# Redesigning a minibinder against a Marinoscillum response regulator

Target, a response regulator from Marinoscillum: MDRMTCIAIDDDSLFLRTIKLYLDQMDWVVLKETFTNPVRAAKGILQLQPQLILVDYEMPLVDGDYLIDWIKPKLDLMKRKPFIVLLSAVDEPPKTLLNNVDGFINKSMVRDIESLEVVLKELVHQKIA

Starting minibinder: RRRRRREIVEALFEILFINFIRRQEGGNSENAEEIYEREEEEEDRLIRRLEEEEAEEEEEEED

The predicted pose of the binder on its target:
């Protein structure tokens, strides 16, 4: 049984706790770690090399787009290509960011385990299938 | 300044990548645990410095 390894990055620790509770119920993903600091998240991405990254856009210190722009070429050099999902409360993220991620989920759509799982599976299935 | 915070962030990201590459190359080192521990401490210090810069910026905005 192969699960997708995952990390989640968001400055809202309560939201991360919710995400952890939801992802823990899914049998196809394992949440390795959550980060509220994007610099620490960058370190975690390199060390853990997750297959799925859930990342917020609006964070203190550095926006999610800078983190993604920095990490993707590094992971490409290691022949690692994570599935990156922008998970944010912002209704209209910048188009450059949307073009640089594999999917987008508005946090308002995350109401329960089933709503999150349906959206995530749909996004990942389009890439895998 | 905002430019200074950006430069610190960029430096931190580069240090993180350099340390990662060193780990890939030095995985056979007899001192690997000690090296990793020093890298972790350095990374923590630099991240804390960045967090201090953020706090100083907040003080400047209180005019």
């Amino acid at each position: 049984m192969d699960r997708m390894t995952c990390i989640a990055i968001d400055d809202d620790s309560l939201f991360l706790r919710t995400i952890k509770l939801y992802l823990d119920q899914m049998d196809w993903v394992v949440l390795k770690e959550t980060f509220t600091n994007p610099v620490r998240a960058a370190k975690g991405i390199l060390q853990l090399q997750p297959q799925l990254i859930l990342v917020d856009y609006e964070m203190p210190l550095v926006d999610g787009d800078y983190l993604i722009d920095w990490i993707k070429p590094k992971l490409d050099l290691m022949k690692r290509k994570p599935f990156i999902v922008l998970l944010s409360a912002v209704d209209e993220p910048p188009k450059t960011l949307l073009n640089n991620v594999d999917g987008f989920i508005n946090k308002s759509m995350v109401r329960d385990i089933e709503s999150l799982e349906v959206v995530l599976k749909e996004l990942v299935h389009q890439k895998i299938a | 300044r905002r430019r200074r915070r950006r430069e610190i962030v960029e430096a931190l990201f580069e240090i993180l990548f350099i340390n990662f590459i060193r780990r890939q190359e030095g995985g056979n080192s007899e001192n690997a645990e000690e090296i990793y521990e020093r890298e972790e401490e350095e990374e923590d210090r630099l991240i804390r410095r960045l967090e201090e810069e953020e706090a100083e910026e907040e003080e400047e905005e209180e005019d």

All structures and binding effects described here came from computational prediction, not from experiments at the bench.

## Round 1: R5I, F20L, E43V

In the binder's first helix, R5 grazed target L61 and F20 rested against target L46 and M78; in the second, E43 formed a salt bridge with target K43. Replacing all three was predicted to diminish binding, so the starting design remained the parent sequence. The variant could not be placed reliably. A smaller side chain at 20 or the lost charge at 43 may have contributed.

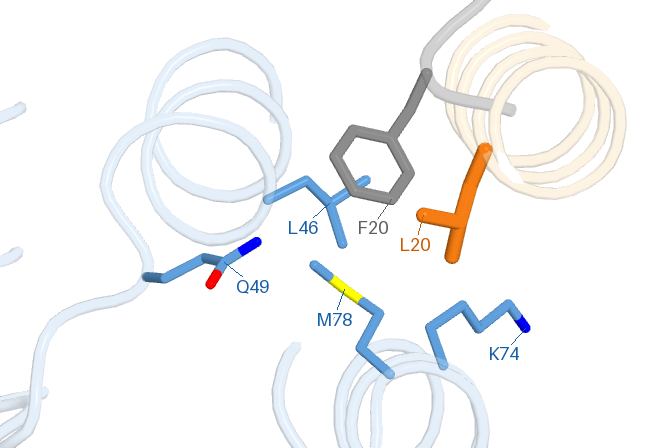
F20L near target L46, Q49, K74 and M78, with the old side chain in gray, the new one in orange and target residues in blue. Dashes in these pictures mark polar contacts in a single prediction; a bond that most other predictions lack is treated as absent in the text.

## Round 2: F13L, F17W

Both replacements lay in the first helix, where F13 sat among target V39, A42, V62, Y66, L67 and W70, and F17 met target L46, W70 and K74. The variant outperformed in silico and became the parent sequence.

L13 kept target V39, Y66 and W70, while W17 lay against target L46, K74 and L77. Binder E14 lost its hydrogen bond to target W70. A smaller side chain beside a larger one may have fitted this hydrophobic surface better, though neither was tried alone.

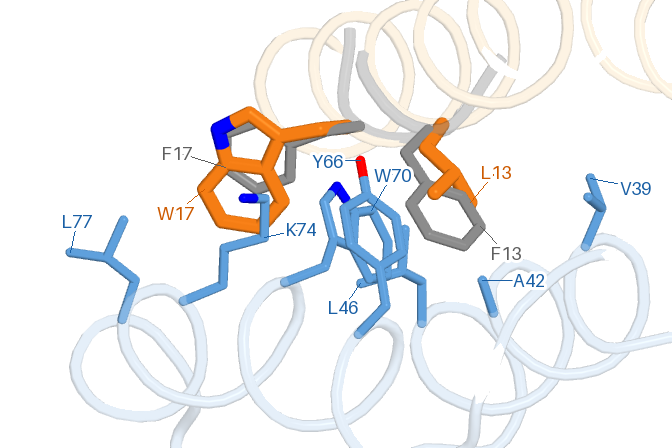
F13L and F17W with target V39, A42, L46, Y66, W70, K74 and L77.

## Round 3: E40D, E43D, I47L

On the second helix, E40 made a backbone hydrogen bond with target K43 and also bonded to target Q47, E43 paired with target K43, and I47 covered target V39 and R40. The replacements were expected to reduce affinity and were dropped.

L47 kept the same neighbours and D40 formed a salt bridge with target K43, but D43 hardly reached that lysine. Binder D44 switched from target K43 to R40. Shortening both acids may have loosened the hold on the lysine.

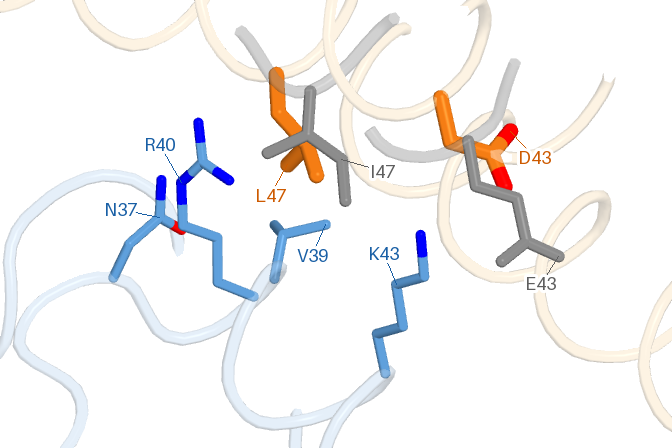
I47L and E43D beside target N37, V39, R40 and K43.

## Round 4: L13K, I47V

Binder L13 contacted target V39, Y66 and W70, and binder I47 contacted target V39 and R40. This pair underperformed badly in silico and was discarded. No trustworthy complex emerged. Putting a charged lysine into a hydrophobic patch was the likelier problem, although the smaller valine may also have cost some contact.

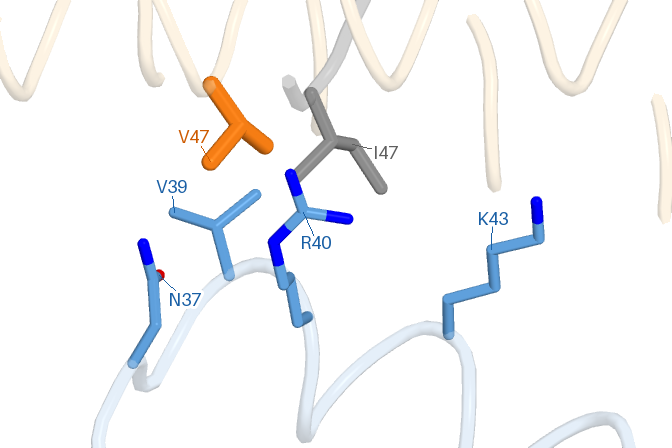
I47V near target N37, V39, R40 and K43.

## Round 5: R6M, L12T, E43D

Binder R6 brushed target Y66, L12 leaned on target V39, and E43 paired with target K43. Together the replacements were predicted to be harmless but no help, and the parent sequence stayed.

M6 settled against target Y66, T12 largely withdrew from target V39, and D43 kept the salt bridge this time. A hydrophobic gain at 6 may have offset a loss at 12.

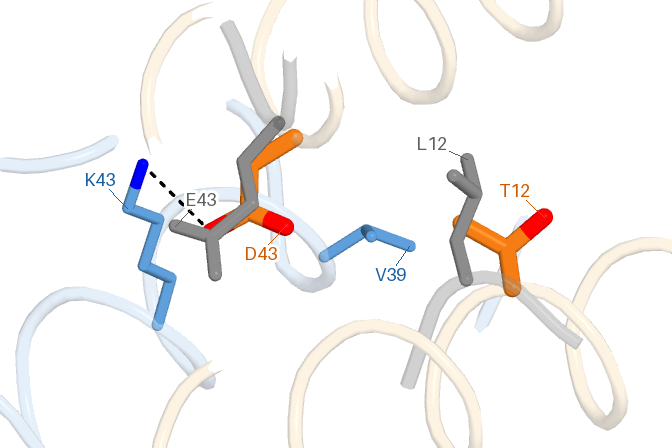
E43D and L12T with target V39 and K43.

## Round 6: N28G, E40D, E43D

N28, in the binder's connecting loop, had no lasting target contact, whereas E40 engaged target K43 and Q47, and E43 engaged target K43. Binding was predicted to diminish, and the variant was set aside.

G28 stayed off the target. D40 kept its hydrogen bonds and added a salt bridge to target K43, but D43 again fell short of it. The echo of round 3 suggested that shortening both acids together was unfavorable, though each round included a third replacement.

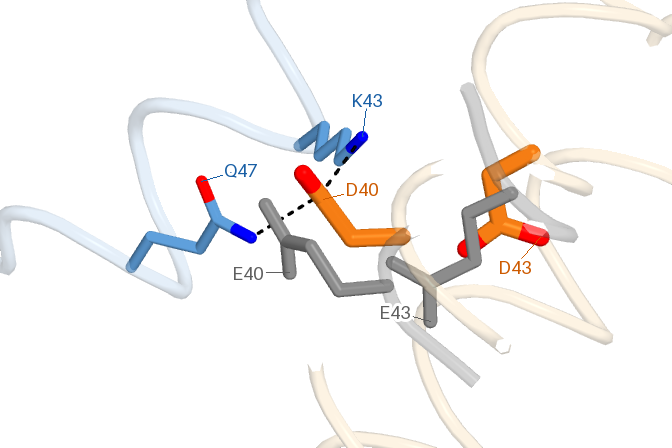
E40D and E43D with target K43 and Q47.

## Round 7: E43R, E54Q

Binder E43 formed its salt bridge with target K43, while E54, farther along the second helix, lay against target L61. Expected affinity was about unchanged, and neither replacement was kept.

R43 made no sustained contact, and Q54 hydrogen-bonded to the backbone of target P60. Binder E14 also regained its bond to target W70. Either the salt bridge at 43 was dispensable or these gains compensated for it.

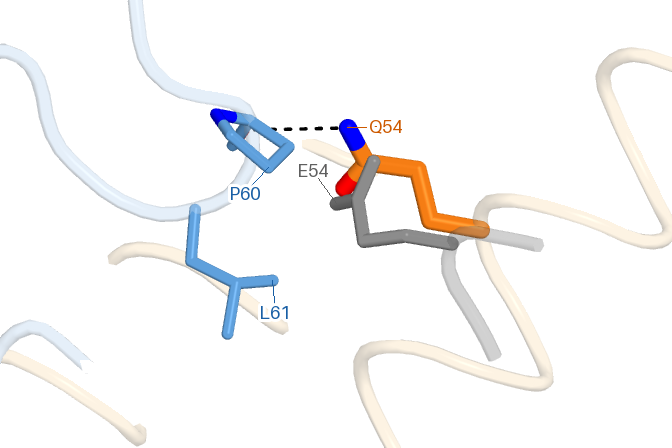
E54Q near target P60 and L61, with the old binder laid onto the new pose.

## Round 8: L13K, L50I

Binder L13 sat against target V39, Y66 and W70, and binder L50 only skimmed target V39. The combination was predicted to be very harmful and was rejected. The model found no dependable binding mode. Lysine at 13 had now accompanied a large setback with two different partners, pointing to the cost of burying its charge.

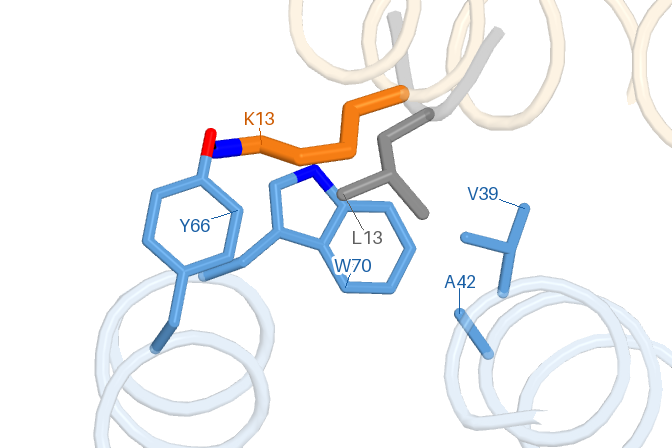
L13K among target V39, A42, Y66 and W70.

## Round 9: L16S, F20D

In the first helix, L16 lay along target K43 and F20 against target L46. These replacements were expected to reduce affinity sharply and were not retained. The binder's position became uncertain. Small polar residues probably left the lysine's aliphatic stem and the leucine uncovered, and both also tend to weaken a helix.

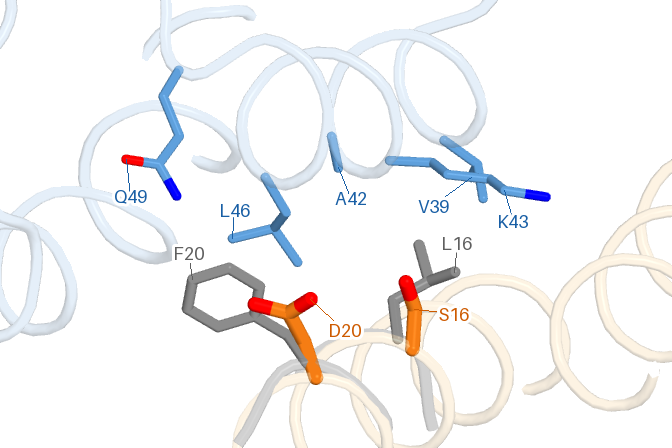
F20D and L16S near target V39, A42, K43, L46 and Q49, with the variant laid onto the earlier design's pose.

## Round 10: R6M, R48D, E54H

Binder R6 made glancing contact with target Y66, R48 stood close to the like-charged target R40, and E54 touched target L61. This set was predicted to boost binding and became the parent sequence.

M6 nestled against target Y66, D48 formed a salt bridge with target R40, and H54 kept the contact with target L61. Binder E10 also gained a hydrogen bond to target Y66. Turning repulsion into attraction at 48 was an appealing explanation, but the credit could not be divided.

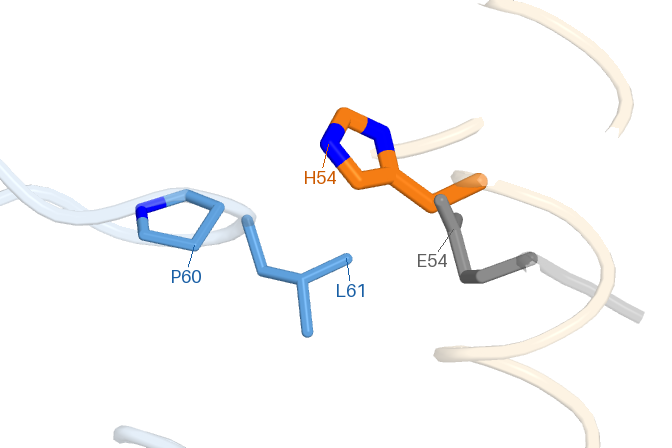
E54H beside target P60 and L61.

## Round 11: L12R, E40K

Binder L12 contacted target V39, and binder E40 hydrogen-bonded with target K43 and Q47. In silico the variant fell far below the parent sequence, which was retained. No convincing pose was obtained. Both replacements plausibly clashed with their surroundings, one bringing charge to a valine and the other setting lysine against lysine.

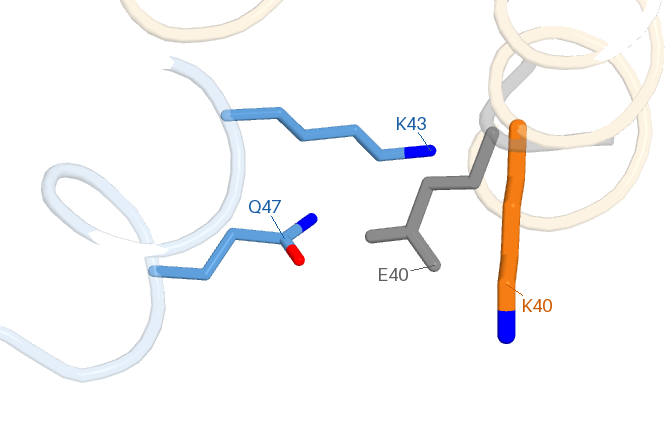
E40K with target K43 and Q47.

## Round 12: E10V, R23S, E43D

Binder E10 hydrogen-bonded to target Y66, R23 just reached target Q47, and E43 paired with target K43. A steep loss of binding was predicted, and the replacements were abandoned.

The complex could not be modelled with confidence, and the old contacts did not readily explain why. D43 had been tolerated in round 5, so valine and serine, both less helix-friendly than the residues they replaced, may have mattered.

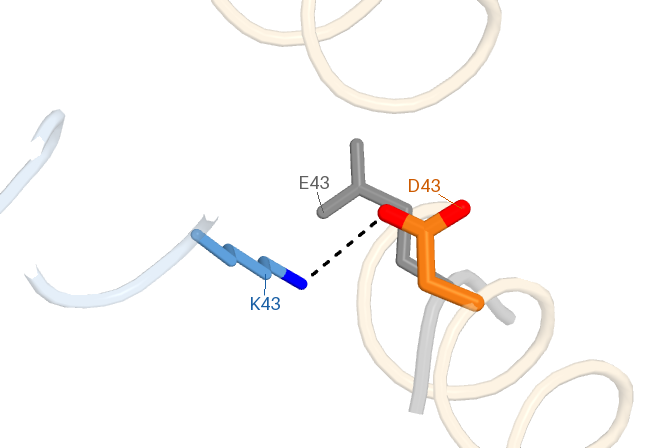
E43D next to target K43.

## Round 13: F20M, I47K

Binder F20 contacted target L46 and M78, while binder I47 lay over target V39 and R40. The pair was predicted to be severely harmful and was not carried forward. No reliable arrangement was found. Lysine at 47 would have faced both a hydrophobic valine and a positive arginine, and losing the ring at 20 may have added to the cost.

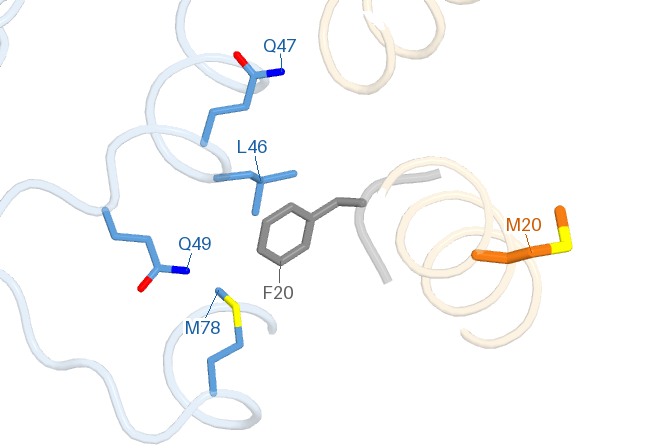
F20M near target L46, Q47, Q49 and M78, with the variant laid onto the earlier design's pose.

## Round 14: R5L, E40D, E56R

Binder R5 lay against target L61, E40 bonded with target K43 and Q47, and E56 had no persistent target partner. The replacements were expected to enhance affinity, giving a new parent sequence.

L5 kept the contact with target L61, and binder M6 and V9 joined it there, although binder E10 lost its bond to target Y66. D40 retained its hydrogen bonds and added a salt bridge to target K43, while R56 stayed free. The hydrophobic cluster may have helped, as may the new bridge; unlike in rounds 3 and 6, binder E43 was still present.

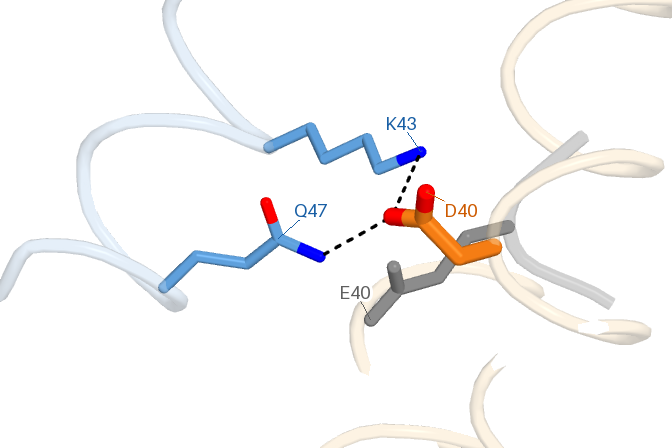
E40D with target K43 and Q47.

## Round 15: R1S, E14A

Neither R1, at the binder's N terminus, nor E14, in its first helix, held a steady target contact in the parent sequence. Replacing them was predicted to be helpful, and both changes were kept. S1 and A14 made no steady contact either, so the interface did not explain the gain. Alanine's preference for helices may have played a part.

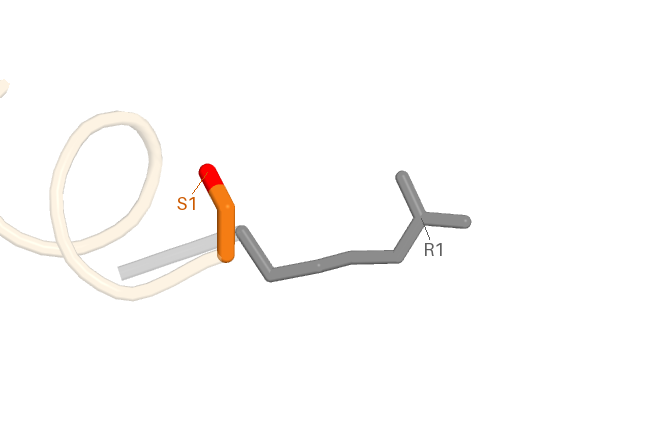
R1S, with no target residue close enough to be drawn.

## Round 16: Y36A, E37R

Y36 and E37, in the binder's second helix, had no lasting contact with the target. The variant performed about the same in silico, so the parent sequence stood. A36 and R37 likewise stayed clear, consistent with tolerant positions outside the interface, although binder L16 picked up target A42.

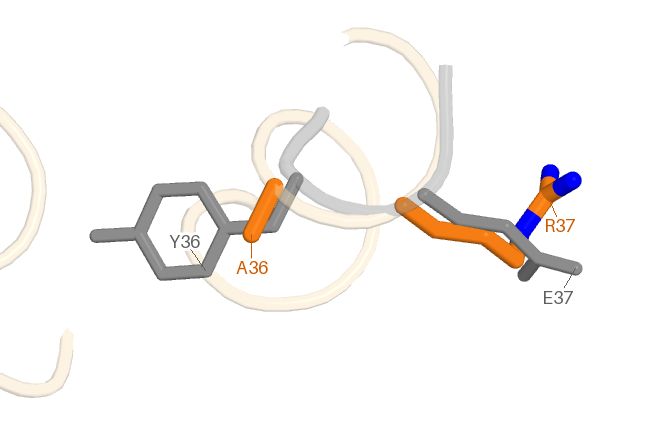
Y36A and E37R, with no target residue close enough to be drawn.

## The final design and what the target wants

The best design came from round 15 and carried R1S, R5L, R6M, F13L, E14A, F17W, E40D, R48D, E54H and E56R. It far outperformed the starting design in silico, with a confidently predicted interface.

Final sequence: SRRRLMEIVEALLAILWINFIRRQEGGNSENAEEIYEREDEEEDRLIDRLEEEHAREEEEEED

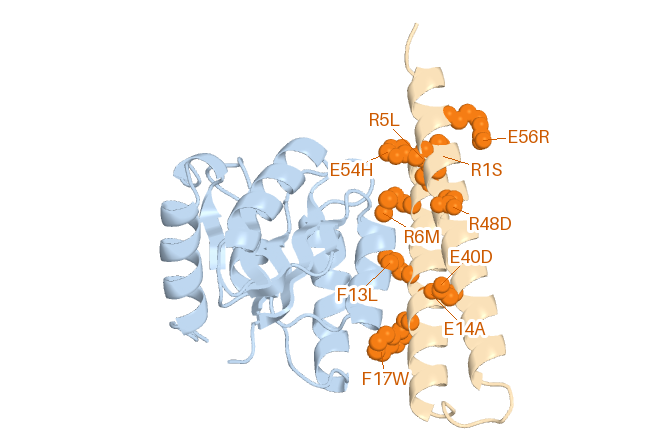
The whole final complex, with the target in pale blue, the binder in pale orange and side chains that differ from the start as orange spheres.

The predictions favored a hydrophobic face on the binder's first helix. L5, M6 and V9 gathered around target L61, with M6 also reaching target Y66. L12 covered target V39, L13 met target W70, and L16 followed the stem of target K43. Aromatic residues suited the far end, with W17 against target L46, K74 and L77, and F20 against target L46.

On the second helix, they favored acids facing the target's basic residues: D40, E43 and D44 around target K43, and D48 and E51 at target R40. Between these, I47 and L50 provided hydrophobic cover for target V39, and H54 lay against target P60 and L61. Binder position 43 appeared the most negotiable of the acids tried.

The predictions disfavored variants with positive charge at binder positions 12, 13, 40 or 47, small polar residues at 16 and 20, loss of the ring at 20, or aspartate at both 40 and 43. Because every round combined replacements, these preferences remain inferences about the individual positions.